Substitution series of a nanobody designed against MltR

The starting design was a nanobody (VHH) modelled against a helix and the adjoining strands and loops of MltR, a transcriptional activator from the Pseudomonas syringae group. All structures and effects reported here were predicted by a structural model and, though plausible, have not been verified by measurement.

Target sequence: MIFVSDRALKLKIRHIIVLATAEHDIAMSKTTRIADPSYELMDDHNGLSIIYREHGFPCPLVRWHFHKEYELHLIVASSGKVFVGDYIGNFNPASLFLTGPNLPHNWISQIDEGEVVAKRDMLVNFTDELLESGNQVFAELKTLTPLLERARYGIEFRCKRTIRQAMKLMQKIADSRGITRLGHFFILLELLAASDDYQLLSGTAVAHTADEHSVDRTNRAVDTSLPTMAGSCRWRKWPSIWA

Starting design: EVQLVESGGGLVQPGGSLRLSCAASGRTDEIIYMAWYRQAPGKGRELVAGIVLDLLTLYADSVKGRFTISRDNAKNTLYLQMNSLRPEDTAVYYCVAFQLSPRGGRGPPGDDGQYWGQGTLVTVSS

Computed backbone of the complex, before any changes:
Amino acid sequence: MIFVSDRALKLKIRHIIVLATAEHDIAMSKTTRIADPSYELMDDHNGLSIIYREHGFPCPLVRWHFHKEYELHLIVASSGKVFVGDYIGNFNPASLFLTGPNLPHNWISQIDEGEVVAKRDMLVNFTDELLESGNQVFAELKTLTPLLERARYGIEFRCKRTIRQAMKLMQKIADSRGITRLGHFFILLELLAASDDYQLLSGTAVAHTADEHSVDRTNRAVDTSLPTMAGSCRWRKWPSIWA
Amino acid sequence: EVQLVESGGGLVQPGGSLRLSCAASGRTDEIIYMAWYRQAPGKGRELVAGIVLDLLTLYADSVKGRFTISRDNAKNTLYLQMNSLRPEDTAVYYCVAFQLSPRGGRGPPGDDGQYWGQGTLVTVSS
């Protein structure tokens, strides 16, 4: 049996986070300009197609940012403001969103100073390459194209049944391994694609492209600064290689 | 519209128990989240326990193992069983519900409803 220390495991499974949210935090620039979103290079795939995450708030990982992965985002605690592309709106517990590749996003909870939300988010991330390559072998996946095109604008799902079933499937993804996990994931995508009670968020399909130098600096900064973050950012994350 | 009415508060000695109830009425069919919040004198409101989509229960660390949240969907009633009460549990306890606004198909974001009860006082004192 391989022994892995708790600190080494936490450092290995944490994804790299861009530090630019300080510009977004608005304490100094709240109405004068909107900071550019930060690029995140997700490196916690661990050879897997589908990433499951949970975390709390406040957390340095929660910031105005974008990445190549689609993000299915379920809020399970707190209320606050959602930012997706050019959209600003509200979220509550049980709010469910899907954002497409390179679409900037953030969820900021309204909490008292010093308050911590231990578990706020359940997330599933996946790339378009998974589905584009899959479409060449599995023709049935082409029925997901309308859902994925809508996600370029960001989607909020508005049907209670859809949100409830999505939460169950996200938990099954978290608790499963191998081909069973992919099975739950495809059932989840079909559920979302079949929903006709949703709202599009951004008025434009905003897609940012990472600057090569920005990506390099961001990865180094995240690697050196993560251990100093407050305890509110400590989340329990199962290593994907152990799923 | 959703109306929430709390009951079951009162004076209890440390180590005692109380059961709070929150009756929901009106248009309750799209309630997606219910919770108990509390506010101690001179402090902000804090989450005590919540039920998300009738699937996930969440508890504040200070009440885990002592409090149990539950919901009777047939009666549209939320409960909080409070055991092993301590003086620091003294607060006004509020029921809250979030409701999705009905909307068919694609459209602009709707306004979700957030509803609060009037509160019920719990005093834990010897």
């Amino acid at each position: 049996m391989i022994f892995v220390s708790d600190r080494a495991l936490k450092l290995k499974i944490r994804h790299i986070i861009v530090l630019a949210t300080a510009e977004h935090d608005i304490a100094m620039s709240k109405t004068t300009r909107i900071a550019d979103p930060s690029y995140e290079l997700m490196d916690d795939h661990n050879g897997l197609s589908i990433i499951y995450r949970e975390h709390g708030f406040p957390c340095p990982l929660v910031r105005w940012h974008f990445h190549k992965e689609y993000e299915l985002h379920l809020i399970v605690a707190s209320s606050g403001k959602v930012f997706v592309g050019d959209y600003i709106g509200n979220f509550n517990p049980a709010s469910l969103f899907l954002t497409g590749p390179n679409l900037p996003h953030n969820w900021i909870s309204q909490i008292d100073e010093g308050e911590v939300v231990a578990k706020r988010d359940m997330l599933v991330n996946f790339t378009d390459e998974l589905l584009e390559s899959g479409n060449q072998v599995f023709a049935e996946l082409k029925t997901l194209t309308p859902l994925l095109e809508r996600a370029r604008y960001g989607i909020e799902f508005r049907c209670k049944r859809t949100i409830r079933q999505a939460m169950k499937l996200m938990q099954k993804i978290a608790d499963s391994r191998g081909i069973t996990r992919l099975g739950h994931f495809f059932i989840l995508l079909e559920l979302l694609a079949a929903s006709d009670d949703y709202q599009l968020l951004s008025g434009t399909a905003v897609a940012h492209t990472a600057d090569e130098h920005s990506v390099d600096r961001t990865n180094r900064a995240v690697d050196t600064s993560l251990p100093t973050m407050a305890g509110s950012c400590r989340w329990r994350k199962w290593p994907s290689i152990w799923a | 519209e959703v109306q929430l009415v709390e009951s079951g508060g009162g004076l209890v000695q440390p180590g005692g128990s109380l059961r709070l109830s929150c009756a929901a009425s009106g248009r309750t069919d799209e309630i997606i989240y219910m919770a108990w919040y509390r506010q101690a004198p001179g402090k902000g409101r804090e989450l005590v326990a919540g039920i998300v989509l009738d699937l996930l229960t969440l508890y504040a660390d200070s009440v885990k193992g002592r409090f149990t949240i539950s919901r009777d969907n047939a009666k549209n009633t939320l409960y909080l069983q409070m055991n092993s009460l301590r003086p620091e549990d003294t607060a006004v306890y509020y029921c809250v519900a979030f409701q999705l606004s009905p909307r068919g198909g694609r459209g602009p974001p709707g306004d979700d409803g957030q509803y609060w009860g009037q509160g019920t006082l719990v005093t834990v004192s010897s």

Residues are numbered sequentially along each chain, not by an antibody scheme. In the starting pose, CDR2 residues V52, L53, L55 and L56, with L58, covered a largely nonpolar target patch formed by V76, A94 and the helical residues I163, R164, M167 and K168. In CDR1, I31 made a backbone hydrogen bond with target K160, I32 lay against target A94 and K160, and Y33 rested on target P93. CDR3 extended toward the strands, with F98 on target N92 and P93, P109 on target Y87 and Q199, and L100 and D112 at target R158. Each step tested a binder substitution against the working design, the best variant up to that point.

1. I31R was expected to reduce affinity sharply. I31 had contacted target K160 through a backbone hydrogen bond, and with arginine the nanobody could not be placed reliably. Repulsion from the lysine was a possible cause, but there was no dependable pose to confirm it. The starting design was kept.

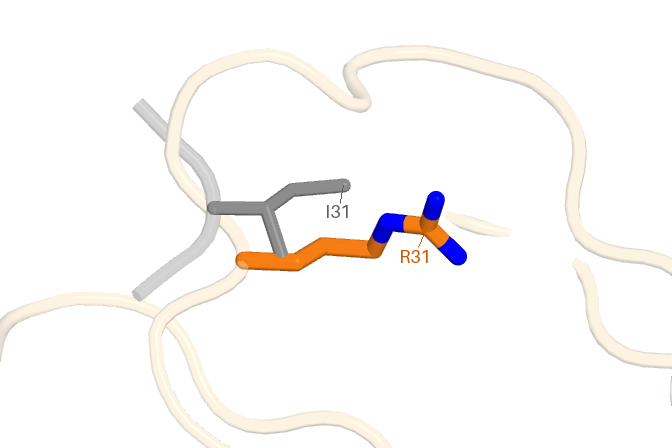
Close-up of I31R, with no target residue near enough to draw; close-ups show the old side chain in gray, the new one in orange and target residues in blue. Dashes in these pictures mark polar contacts in a single prediction; only those that persist from model to model count as bonds in the text.

2. The predicted effect of L53E was strongly negative. L53 had been nestled against target A94, I163, R164 and M167, and the variant yielded no trustworthy binding mode. The cost of stripping water from a carboxylate on this mostly nonpolar surface probably outweighed any attraction to R164. Leucine was retained.

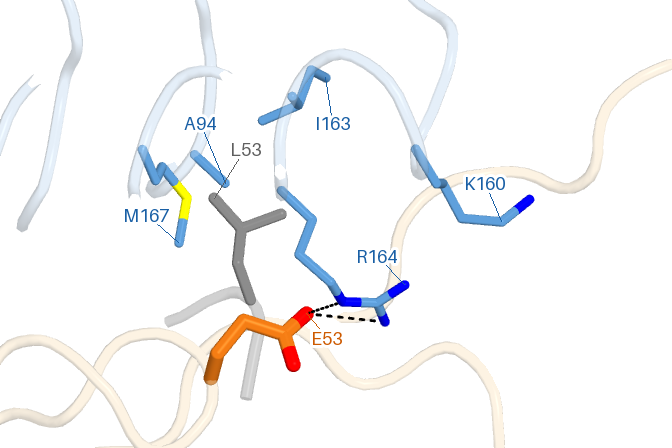
L53E with target A94, K160, I163, R164 and M167.

3. L55R was expected to give a weaker binder. The leucine had lain along target R164, M167 and K168, whereas the variant adopted a different pose in which the arginine only grazed target H24, I108, S109 and I111. A positive charge was probably unwelcome beside the basic residues of the helix, and the substitution was dropped.

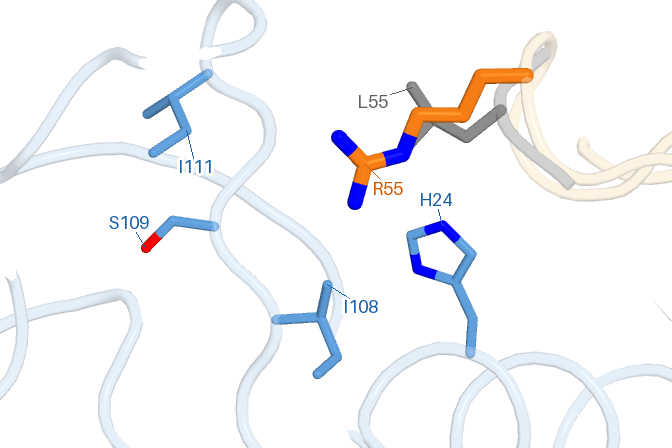
L55R near target H24, I108, S109 and I111, with the old binder laid onto the new pose.

4. G105L was predicted to destabilize the complex severely. The CDR3 glycine had formed a main-chain hydrogen bond with the backbone of target Y198, and no reliable pose remained after its replacement. Glycine permits close approaches and backbone angles that leucine does not, either of which may have mattered here. G105 was kept.

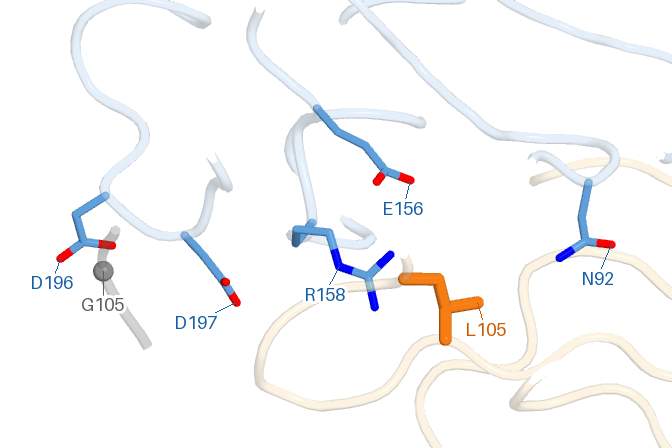
G105L laid onto the earlier pose, with target N92, E156, R158, D196 and D197.

5. R106F was expected to be a much weaker binder and was discarded. R106, in CDR3, had only brushed target Y198, yet the phenylalanine variant had no well-defined position on the target. So slight a contact did not explain so large a loss.

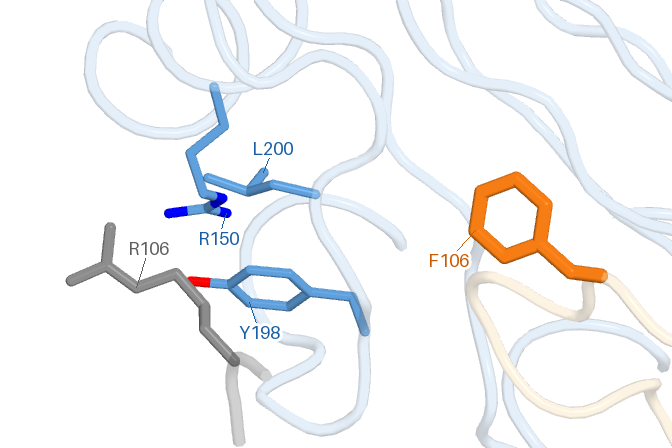
R106F laid onto the earlier pose, with target R150, Y198 and L200.

6. L53I left predicted affinity essentially unchanged. Isoleucine stayed against target I163, R164 and M167 and reached K160, but gave up A94 and the backbone hydrogen bond with R164. Elsewhere, binder P109 left target Y87, and binder D112 was no longer close to the like-charged target E156. These changes apparently balanced, and leucine was kept.

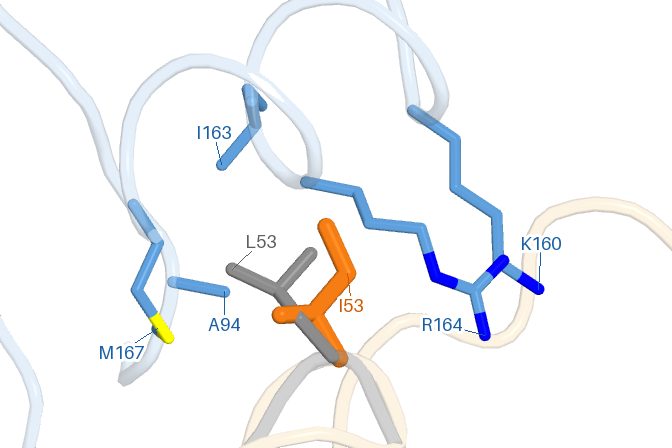
L53I with target A94, K160, I163, R164 and M167.

7. D112N was expected to enhance affinity. The CDR3 aspartate had formed a salt bridge with target R158 but also sat near the acidic target E156. The neutral asparagine instead made a backbone hydrogen bond with target N92, in a shifted pose. Binder Q99 and R45 gained backbone hydrogen bonds with target N92 and the target's own D112, respectively, and binder L100 reached target I163, while binder P109 lost target Y87 and Q199. Relief of the repulsion and the new contacts appeared to outweigh the lost salt bridge. This variant became the working design.

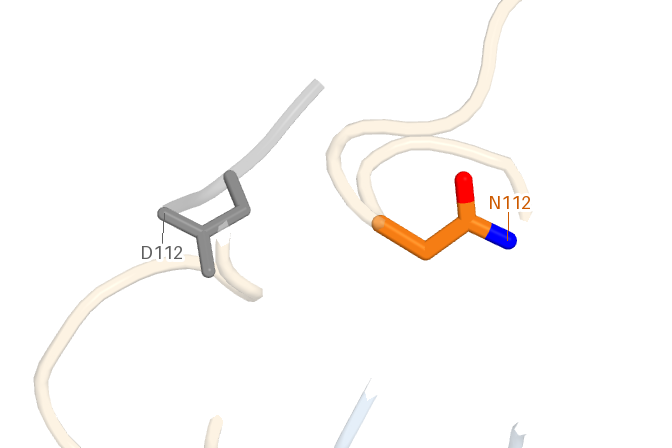
D112N with the old binder laid onto the new pose and no target residue near enough to draw.

8. S101P was predicted to destabilize the complex. In the working design, S101 of CDR3 touched target N90 and made a backbone hydrogen bond with target R158, whereas proline merely leaned on R158. The pose moved, and the hydrogen bonds of binder R45 and Q99 were lost. Proline lacks an amide hydrogen and restricts the main chain, which may have disrupted this arrangement. Serine was retained.

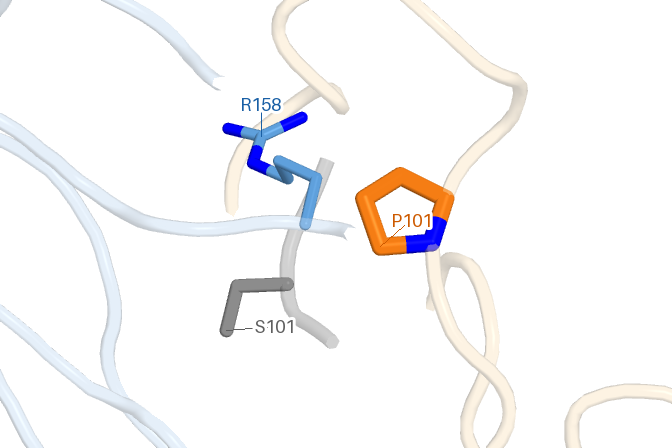
S101P beside target R158, with the old binder laid onto the new pose.

9. For L100N, the predicted effect was large and negative. The CDR3 leucine had rested on target R158 and I163, and asparagine replaced that packing with a hydrogen bond to the R158 backbone. As the pose shifted, binder D29 gained a backbone hydrogen bond with target K160, but binder Q99 and S101 lost theirs. Nonpolar packing at this position seemed to hold the neighbouring loop residues in place, and L100 was kept.

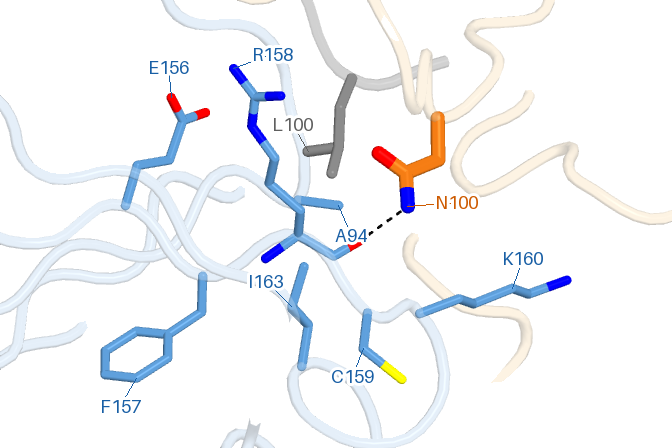
L100N with target A94, E156 through K160, and I163.

10. G104P was predicted to stabilize the complex. The CDR3 glycine had made only glancing contact with target Q199, while proline settled against the strand residue Y87 of the target. Proline rings pair well with aromatic side chains, and a stiffer loop may also have helped. G104P joined D112N in the working design.

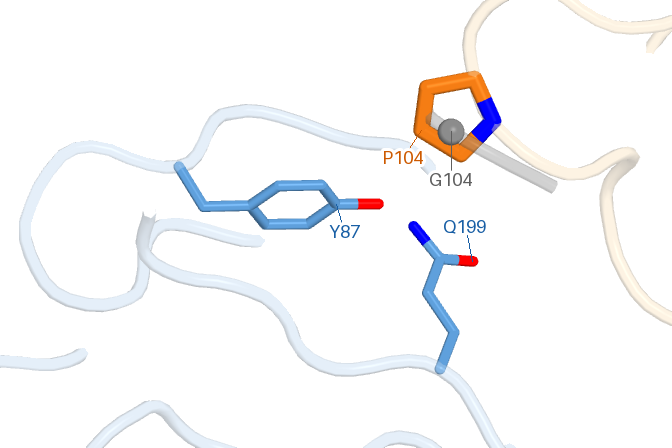
G104P with target Y87 and Q199.

11. N112H was expected to reduce affinity greatly. Histidine lay against target N92 but lost the backbone hydrogen bond seen with asparagine. The pose shifted and the hydrogen bonds of binder R45 and Q99 disappeared, a loss that new packing by binder L100 and P109 evidently did not offset. The larger ring probably did not fit the geometry around N92, and asparagine was retained.

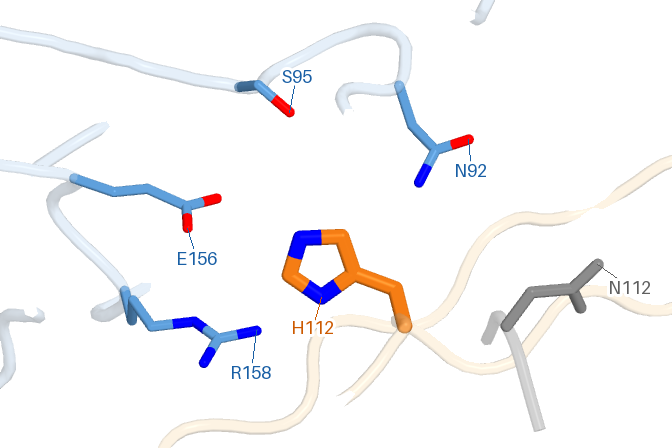
N112H with target N92, S95, E156 and R158, the old binder laid onto the new pose.

12. A far weaker binder was expected from V52W. Tryptophan kept the valine's contacts with target V76, A94 and M167 and added L74 and I163. However, binder L53 lost target A94 and I163, and binder I31 lost its hydrogen bond with target K160. The bulky indole appeared to gain surface by displacing its neighbours, and V52 stayed.

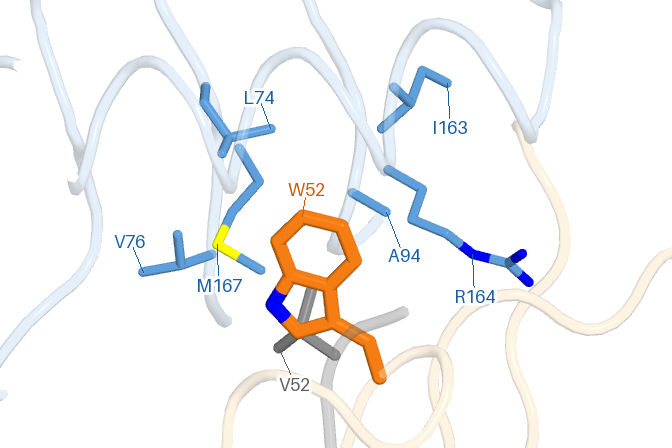
V52W with target L74, V76, A94, I163, R164 and M167.

13. The predicted effect of I32M was positive. Methionine preserved the CDR1 contacts with target A94 and K160 and extended to I163, although a salt bridge between binder R103 and target D197 was lost. The longer, unbranched side chain probably reached nonpolar surface on the helix that isoleucine could not. I32M was carried forward with G104P and D112N.

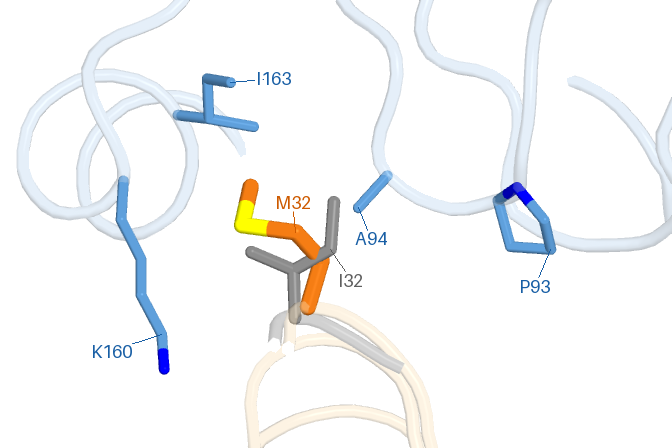
I32M with target P93, A94, K160 and I163.

14. L53Q was expected to bind about as well as the working design and was not adopted. Glutamine kept the contacts with target R164 and M167, including the backbone hydrogen bond, and exchanged packing against A94, K160 and I163 for a hydrogen bond to the K160 backbone. Because glutamine and glutamate are similar in size, the result suggested that charge, more than polarity, had been the problem with L53E.

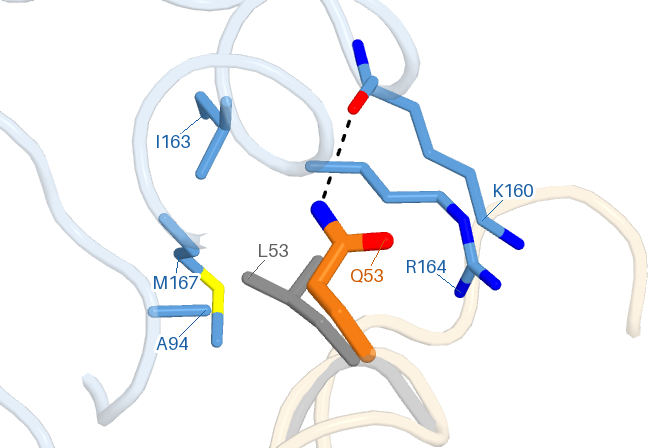
L53Q with target A94, K160, I163, R164 and M167.

15. Q99N had a neutral predicted effect. The backbone hydrogen bond with target N92 persisted with the shorter amide, consistent with a contact that depended little on side-chain length. The working design kept Q99.

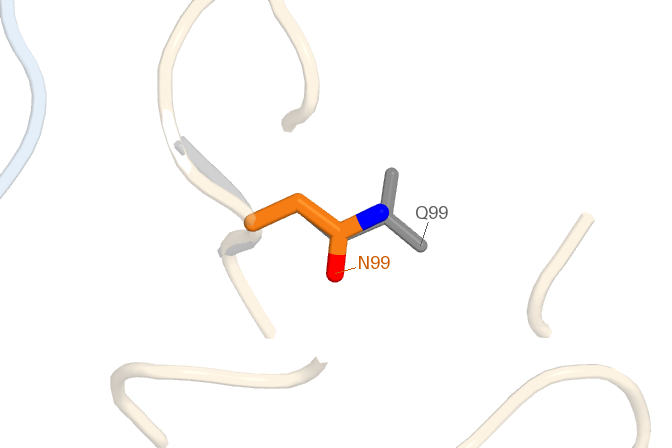
Q99N, with no target residue near enough to draw.

16. F98M was predicted neither to stabilize nor to destabilize the complex appreciably. Methionine covered target N92 and P93 as phenylalanine had, suggesting that a sizeable nonpolar group sufficed without an aromatic ring. F98 was retained.

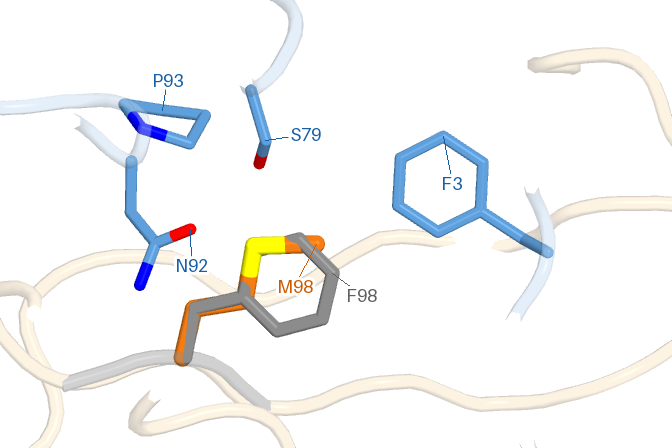
F98M with target F3, S79, N92 and P93, the old binder laid onto the new pose.

17. Little change in affinity was expected from S101F. Phenylalanine maintained contact with target N90 and F91, added N92 and, unlike proline, kept the backbone hydrogen bond with R158. Binder F98, R103 and P104 lost their packing against target N92, Q199 and Y87, respectively, which may have cancelled any gain. Serine was kept.

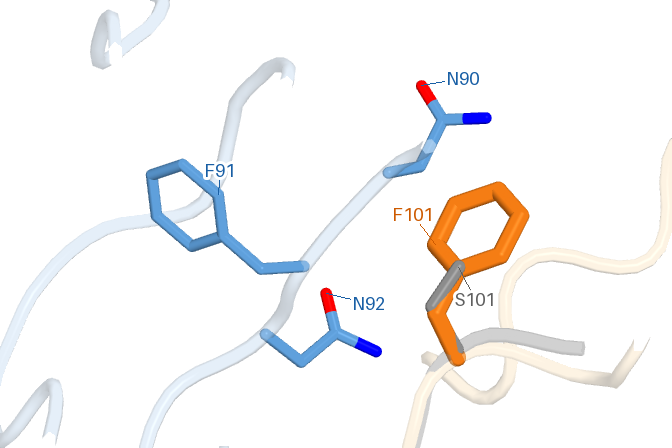
S101F with target N90, F91 and N92.

The best design of the series was I32M/G104P/D112N. It was expected to be a much stronger binder than the starting design, and its interface was predicted with confidence.

Final design: EVQLVESGGGLVQPGGSLRLSCAASGRTDEIMYMAWYRQAPGKGRELVAGIVLDLLTLYADSVKGRFTISRDNAKNTLYLQMNSLRPEDTAVYYCVAFQLSPRPGRGPPGDNGQYWGQGTLVTVSS

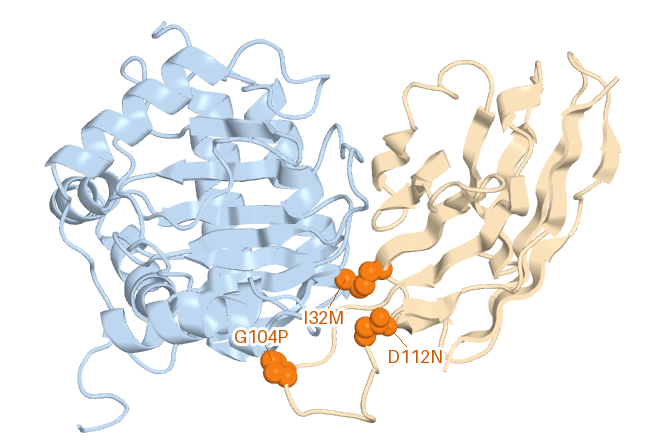
The final complex, with the target in pale blue, the binder in pale orange and the side chains of I32M/G104P/D112N as orange spheres.

Overall, the predictions favored nonpolar side chains of moderate size over target V76, A94, I163 and M167. Binder M32, V52, L53, L55 and L100 supplied these, along with the untested L56 and L58. Position 53 also accepted isoleucine or glutamine. Glutamate at 53, arginine at 31 or 55, tryptophan at 52 and asparagine at 100 were all disfavored, which argued against adding charge or great bulk near the helix, or giving up the packing of L100.

Along the strands, the predictions favored a CDR3 that preserved backbone hydrogen bonds from positions 99 and 112 to target N92 and from position 101 to target R158. Position 112 did best with a small neutral amide, and position 104 with proline against target Y87. Positions 98 and 99 tolerated conservative changes, and 101 accepted phenylalanine but not proline. Binder G105 and R106 were best left alone, on the evidence of a single substitution at each. In both regions, added contact tended to improve predicted affinity when it left the neighbouring backbone hydrogen bonds and packing largely intact.